The target was a DUF1572 domain-containing protein from the Bacteroidota/Chlorobiota group. Its binding site combined helical residues, including His44, Arg66, Phe70, Tyr124, His128 and Tyr131, with loops carrying Tyr35, Asn36 and the stretch from Ile111 to Phe116.

Target sequence: MNLATFFERGLDKLKEEINLFNNEEDIWKIKEGIYNSAGNLTMHLLGNLNHFIGKTLGNTDYVRKRDEEFSVKNIPREKLISDINSLKEVIKNTLPHSSEEDLQKEFPVKIQEQTFTTQNMLIYLLAHFNYHLGQVNYLRRML

The binder was a 113-residue nanobody, numbered sequentially rather than by an antibody scheme.

Starting sequence: QVQLQESGGGLVQPGGSLRLSCAASGTSFSGFGVGWYRQAPGKERELVASIILFFLINYAESVEGRFTISRDNVKNTLYLQMNSLKPEDTAMYYCRDGETDSWGQGTQVTVSS

Folding the sequences together gives this model.
Amino acid sequence: MNLATFFERGLDKLKEEINLFNNEEDIWKIKEGIYNSAGNLTMHLLGNLNHFIGKTLGNTDYVRKRDEEFSVKNIPREKLISDINSLKEVIKNTLPHSSEEDLQKEFPVKIQEQTFTTQNMLIYLLAHFNYHLGQVNYLRRML
Amino acid sequence: QVQLQESGGGLVQPGGSLRLSCAASGTSFSGFGVGWYRQAPGKERELVASIILFFLINYAESVEGRFTISRDNVKNTLYLQMNSLKPEDTAMYYCRDGETDSWGQGTQVTVSS
């Protein structure tokens, strides 16, 4: 089992969730007590993984604008799907090239002044992804 | 942009307790890392406690067993419960959202008889 497969399957599931919205406008709706729409959570996951996997590990030229992930509205469903597919390619081009030795190396950036191995950071990224995927699923089902 | 506002500081006697709060607005705290830092006069800002990915809690050795970090997702608020306070805990305390490198304005804690 390689780590790229887990991310790719998760991104496929995110695409499925976005496509299951009956009304495209519902992608950007929230309910009382909910901070973020499924659209904003999708933008956040795209930014998060493009930054920490694409730029940080894969040396892409991605520039993350986290505030925009939570403030943009009404991006077309087709664009969200296209961006998810593009991120899948980044994952495919980046993670399979990591050896077991590379995974045990220090991840290039710290989180709250703590150092992690690249393997542990990827596990945290996967957990973070699935946390928000669950939020997307439940929000969709409540709308 | 996340906006952070600390509160709950004050003057307390050694052995006393305080509970600090950090309210976030504009957006929610990130799942990637939130924490409390402190800076005593003439010293560098140091990590006191952090929560990474909702459950990975880390404490500075000097406060472990005495301080407890927690977050309330409903109120979008980060807390630091400070028990058994010592004069060396005197500092300005700040909260931080690590993903955006955002800091609050700080709240003063003074432990003195």

All structures were computed, and each mutation's effect was judged from the predicted interface, not measured.

Initially, the binder's Phe32 (CDR1) packed against a largely hydrophobic patch that included target Ile111, Met121 and His128. In CDR2, Ile52 lay against the Ile111 loop, Leu53 against Tyr124 and His128, and Phe54 against Tyr131. In CDR3, Arg96 and Glu99 formed salt bridges with target Glu113 and Arg64, respectively.

## Variant 1: CDR2 and CDR3

With L53F, F54H and R96W, the modelled interface deteriorated relative to the starting design. No reliable pose emerged, so the new contacts were unknown. Replacing Arg96 removed the charge that had paired with target Glu113, and histidine offered Tyr131 a more polar partner than Phe54 had. Either could have contributed.

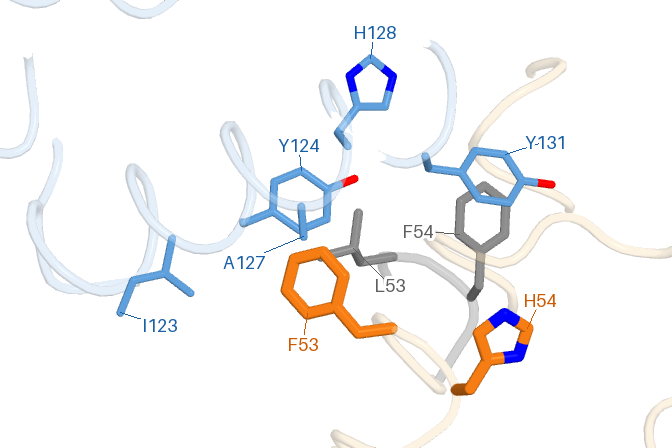
L53F and F54H near target Tyr124, His128 and Tyr131, with old side chains in gray, new ones in orange and target residues in blue. In every panel, a dashed line is a polar contact in that particular model; the text counts only contacts that most of the models share.

## Variant 2: positions 32 and 52

F32N with I52W also scored below the starting design. The binder could not be placed with confidence. Asparagine lacked the broad nonpolar face that Phe32 had presented to the target, while tryptophan may have been too large for Ile52's place against target Ile111, Gln112 and Phe116.

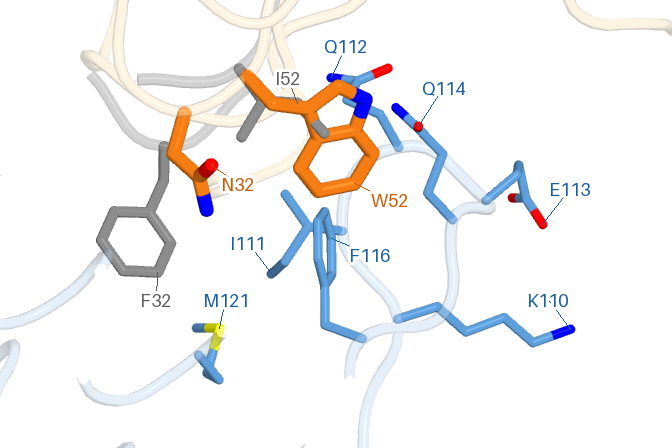
F32N and I52W, laid onto the earlier design's pose, near target Ile111, Gln112, Phe116 and Met121.

## Variant 3: CDR1 and CDR2

S28F, G33D and L53F together were expected to enhance affinity greatly, and this variant became the running best. Asp33 kept glycine's backbone hydrogen bond to target Gln112, packed against that residue and added a hydrogen bond to Tyr124. Phe53 rested on target Ala127 instead of Tyr124 and His128, while Phe28 only grazed Tyr35 and Asn36. Elsewhere, the binder's Phe32 exchanged target Phe52, Ile111 and Met121 for Tyr131, and its Leu47 reached Glu113. Aspartate's ability to accept hydrogen bonds offered a plausible explanation, although no mutation was isolated.

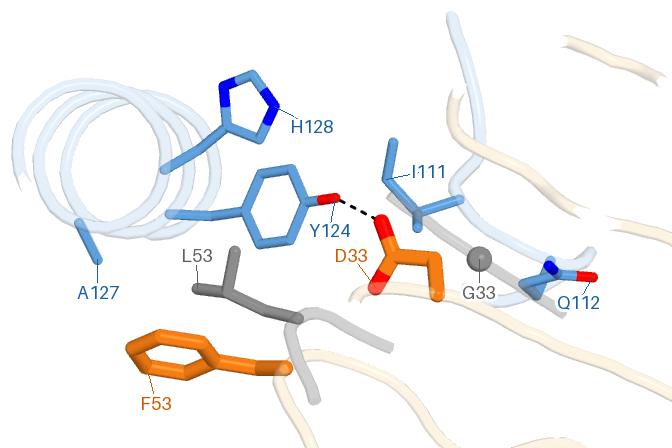
G33D and L53F beside target Gln112, Tyr124, Ala127 and His128.

## Variant 4: positions 27, 54 and 58

The combination of T27L, F54A and N58D scored below the running best. Leu27, like threonine, made only glancing contact with the target, and Asp58 still packed on Gln114. Ala54 largely gave up the packing on target Tyr131, and the binder's Ile52 lost Ile111, Gln114 and Tyr124. These losses may have outweighed new contacts from the binder's Ser30 and Phe53.

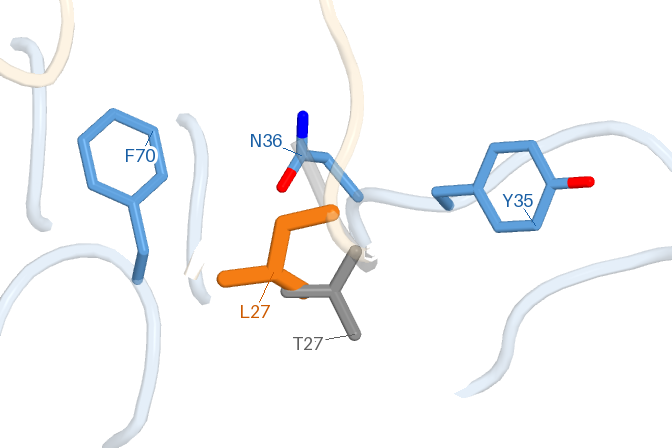
T27L beside target Tyr35, Asn36 and Phe70.

## Variant 5: positions 50 and 98

S50D with G98N was predicted to be severely damaging. No dependable pose was found. Ser50, in CDR2, had packed on target Gln112, where a charged group might be hard to accommodate. Gly98, in CDR3, had hydrogen-bonded to target Arg66 through its backbone, an approach that a side chain could obstruct.

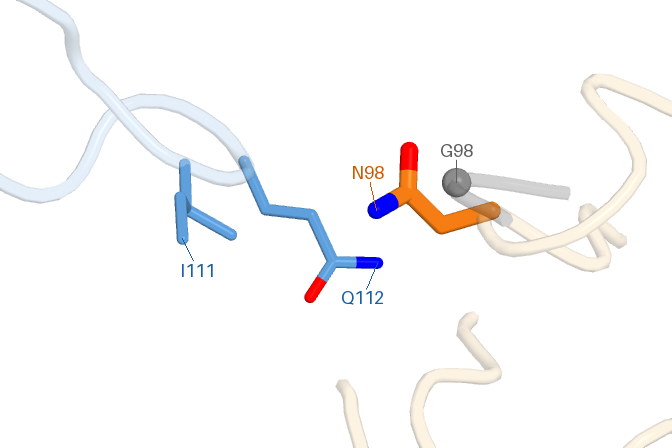
G98N with target Ile111 and Gln112.

## Variant 6: positions 28 and 30

The modelled interface improved with F28I and S30L, and both were carried forward. The mutated residues' own contacts did not explain this: Ile28 merely brushed target Tyr35, and Leu30 had no consistent partner, whereas Ser30 had packed on Tyr131. Between them, however, the binder's Phe29 now packed on Tyr35, suggesting that CDR1 had settled differently.

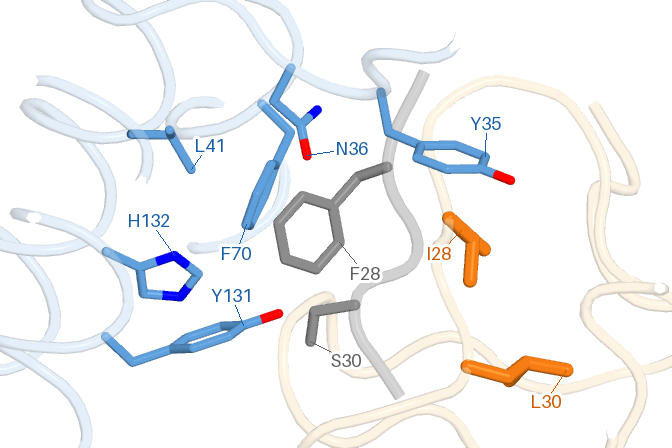
F28I and S30L near target Tyr35, Asn36 and Tyr131.

## Variant 7: positions 33, 53 and 100

Introducing D33A, F53I and T100S was expected to reduce affinity. Ala33 retained the packing and backbone bond with target Gln112 but lost aspartate's side-chain hydrogen bonds to Gln112 and Tyr124. Ile53 packed on Tyr124 instead of Ala127, and Ser100 preserved threonine's contact with target Phe70. The missing hydrogen bonds were the likeliest cause, consistent with Variant 3, though position 53 changed in both.

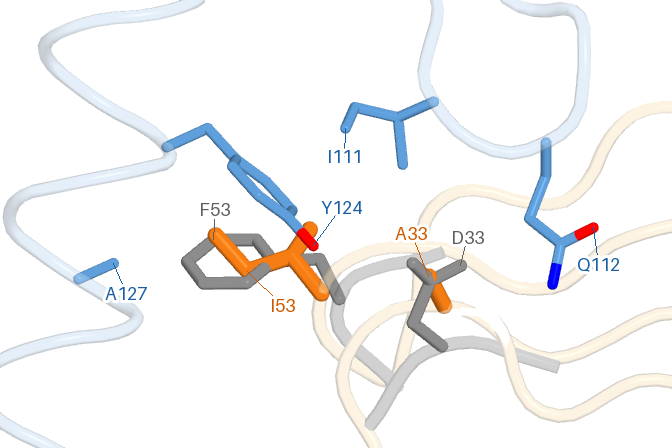
D33A and F53I beside target Ile111, Gln112, Tyr124 and Ala127.

## Variant 8: positions 27, 32 and 96

T27S, F32D and R96G scored far below the running best. The pose shifted, and Asp32 hydrogen-bonded to target His44, His128 and His132, whereas Phe32 had packed on Tyr124, His128 and Tyr131. Both Gly96 and Asp33 lacked the side-chain bonds to target Gln112 previously made from their positions, and Ser27 remained peripheral. Apparently, neither the new bonds nor relief of the like-charge contact between Arg96 and target Arg66 could compensate.

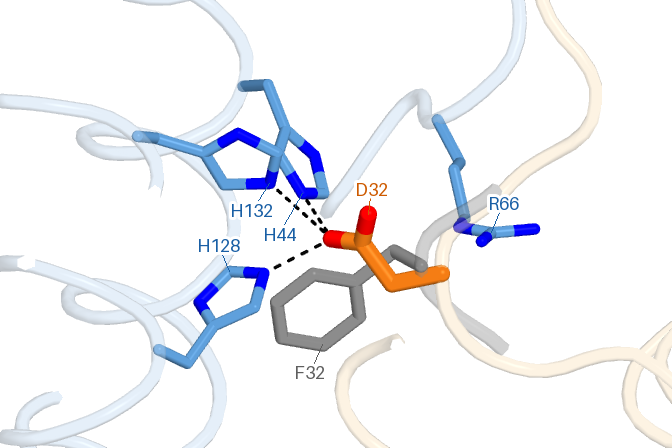
F32D, with the old binder laid onto the new pose, near target His44, His128 and His132.

## Variant 9: positions 32 and 53

The pairing of F32W and F53L was predicted to be advantageous and became the running best. Trp32 kept phenylalanine's packing on target Tyr124, His128 and Tyr131, extended it to Ala127 and hydrogen-bonded to Tyr124. The indole plausibly suited this aromatic surface by offering both a wider ring and a hydrogen-bond donor. Leu53, the original residue, packed on Tyr124 rather than Ala127, perhaps leaving room for tryptophan. The framework's Asn76 also gained a hydrogen bond to target Tyr35.

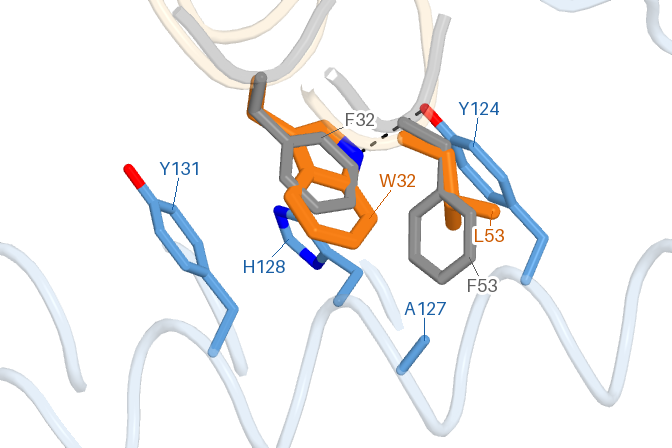
F32W and F53L against target Tyr124, Ala127, His128 and Tyr131.

## Variant 10: positions 33 and 35

D33Y with G35K caused a sharp deterioration of the modelled interface. The prediction gave no trustworthy pose. Asp33 had bonded to target Gln112 through both backbone and side chain, and Gly35 had lightly touched the same residue. Two bulky replacements may have left Gln112 too little room.

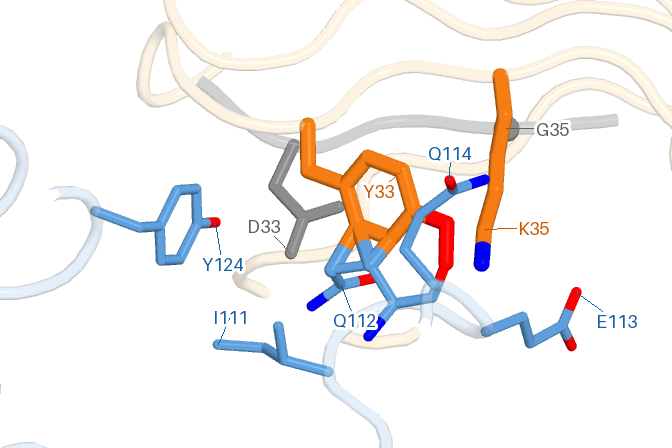
D33Y and G35K near target Gln112, Glu113 and Tyr124.

## Variant 11: positions 26 and 100

G26V and T100V were expected to reduce affinity substantially. Without a credible pose, the cause remained unclear. Gly26, preceding Thr27 in CDR1, had only skimmed target Tyr35, but valine could have restricted its backbone. Thr100 had packed on target Phe70, and valine kept its shape while removing its hydroxyl.

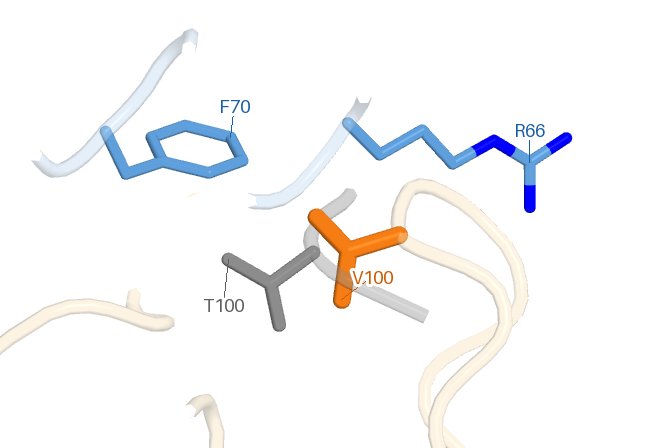
T100V beside target Arg66 and Phe70.

## Variant 12: positions 52 and 54

The variant carrying I52A and F54Y scored well below the running best. Its placement was uncertain. Ile52 had packed on target Ile111, Gln112, Gln114 and Phe116, a surface that alanine could hardly cover. Phe54 by now scarcely reached target Tyr131, making the loss of isoleucine the more likely cause.

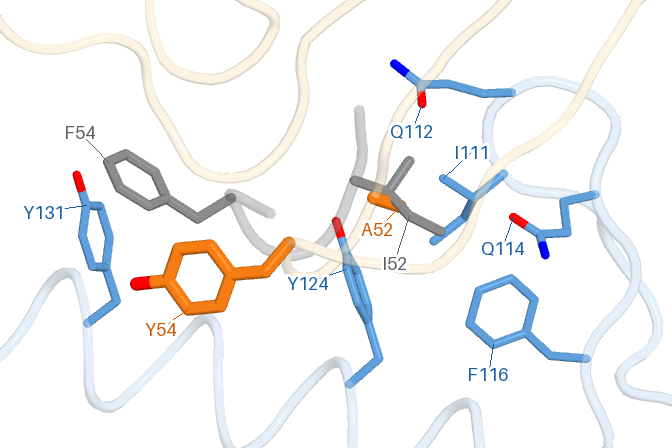
I52A and F54Y near target Ile111, Gln112, Phe116 and Tyr131.

## Variant 13: positions 50 and 52

S50R with I52L was predicted to be highly damaging. Again, no pose was well defined. Arginine put a long, charged chain where Ser50 had fitted against target Gln112, and leucine changed the branching of the side chain lying against Ile111 and Phe116. Together with S50D, this suggested that position 50 suited a small neutral residue, although neither substitution was tested alone.

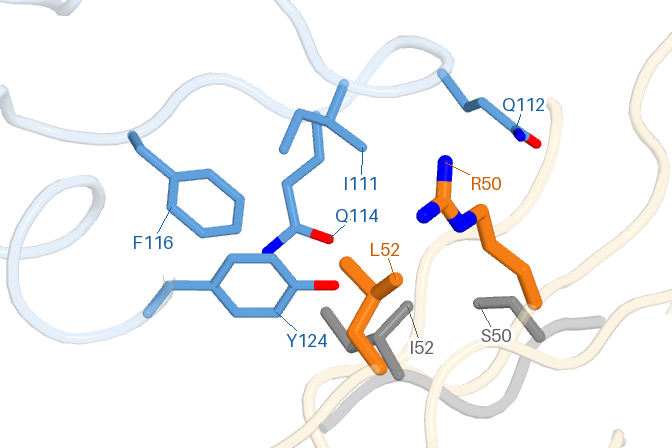
I52L and S50R beside target Ile111, Gln112, Gln114 and Phe116.

## Variant 14: positions 58 and 98

The modelled interface deteriorated markedly with N58Y and G98K. The variant had no convincing pose. Tyrosine removed the Asn58 amide that had hydrogen-bonded to target Gln114, and lysine replaced the glycine bonded to Arg66. Charge repulsion was possible, but neutral Asn98 had also accompanied a large decline, so crowding or lost backbone flexibility would better account for both.

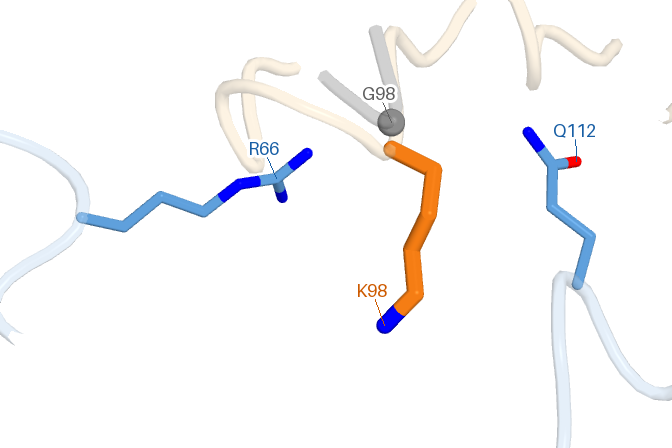
G98K with target Arg66 and Gln112.

## Variant 15: positions 54, 99 and 100

F54I, E99Q and T100D together were expected to reduce affinity greatly. Ile54 packed more fully on target Tyr131 than phenylalanine had. However, Glu99 had hydrogen-bonded to target His44, His128 and His132, and neutral Gln99 left them for Phe52 and Ile111, suggesting that the histidines favored a carboxylate. Asp100 lost threonine's packing on Phe70 and approached the like-charged target Asp67. The binder's Thr27, Trp32 and Asp33 also lost hydrogen bonds.

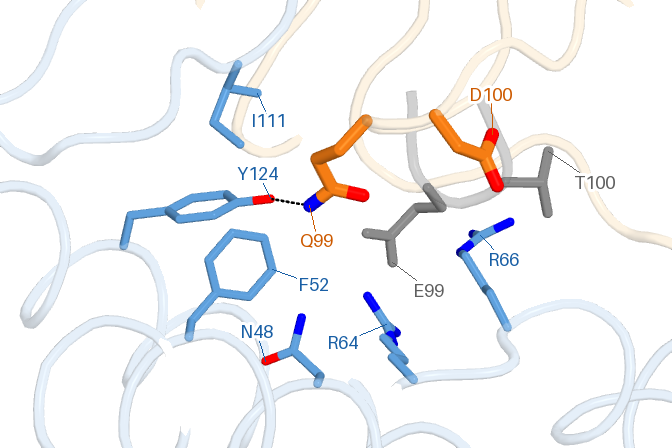
E99Q and T100D, with the old binder laid onto the new pose, near target Phe52, Arg66 and Ile111.

## The resulting design

Variant 9 was the best overall, scoring far above the start with a confidently predicted interface. It carried S28I, S30L, F32W and G33D, all in CDR1.

Final sequence: QVQLQESGGGLVQPGGSLRLSCAASGTIFLGWDVGWYRQAPGKERELVASIILFFLINYAESVEGRFTISRDNVKNTLYLQMNSLKPEDTAMYYCRDGETDSWGQGTQVTVSS

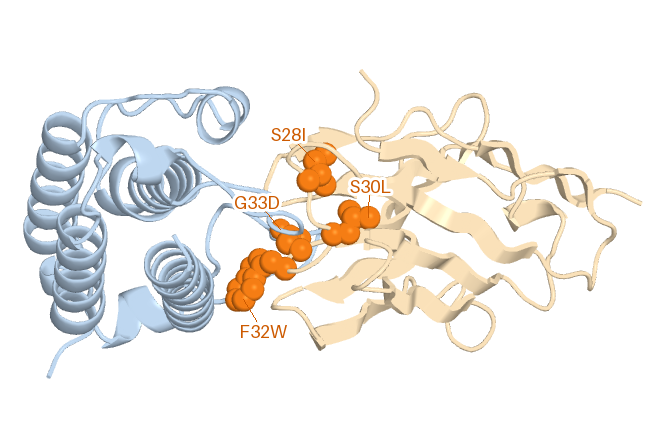
The final complex, with the target in pale blue, the binder in pale orange and side chains differing from the start as orange spheres.

Although mutations were always tested in combination, the predictions favored a large aromatic residue at binder position 32 against target Tyr124, Ala127, His128 and Tyr131, and a compact hydrogen-bond acceptor at 33 beside Gln112. Around that target loop, they favored a small neutral residue at 50, isoleucine at 52 and an amide at 58, with Leu53 resting on Tyr124. In CDR3, they favored glycine at 98 next to target Arg66, a carboxylate at 99 among the histidines and threonine at 100 against Phe70. The changes to avoid, on these predictions, were small polar residues at 32, added bulk around target Gln112, charge at 50, side chains at 98 and loss of the negative charge at 99.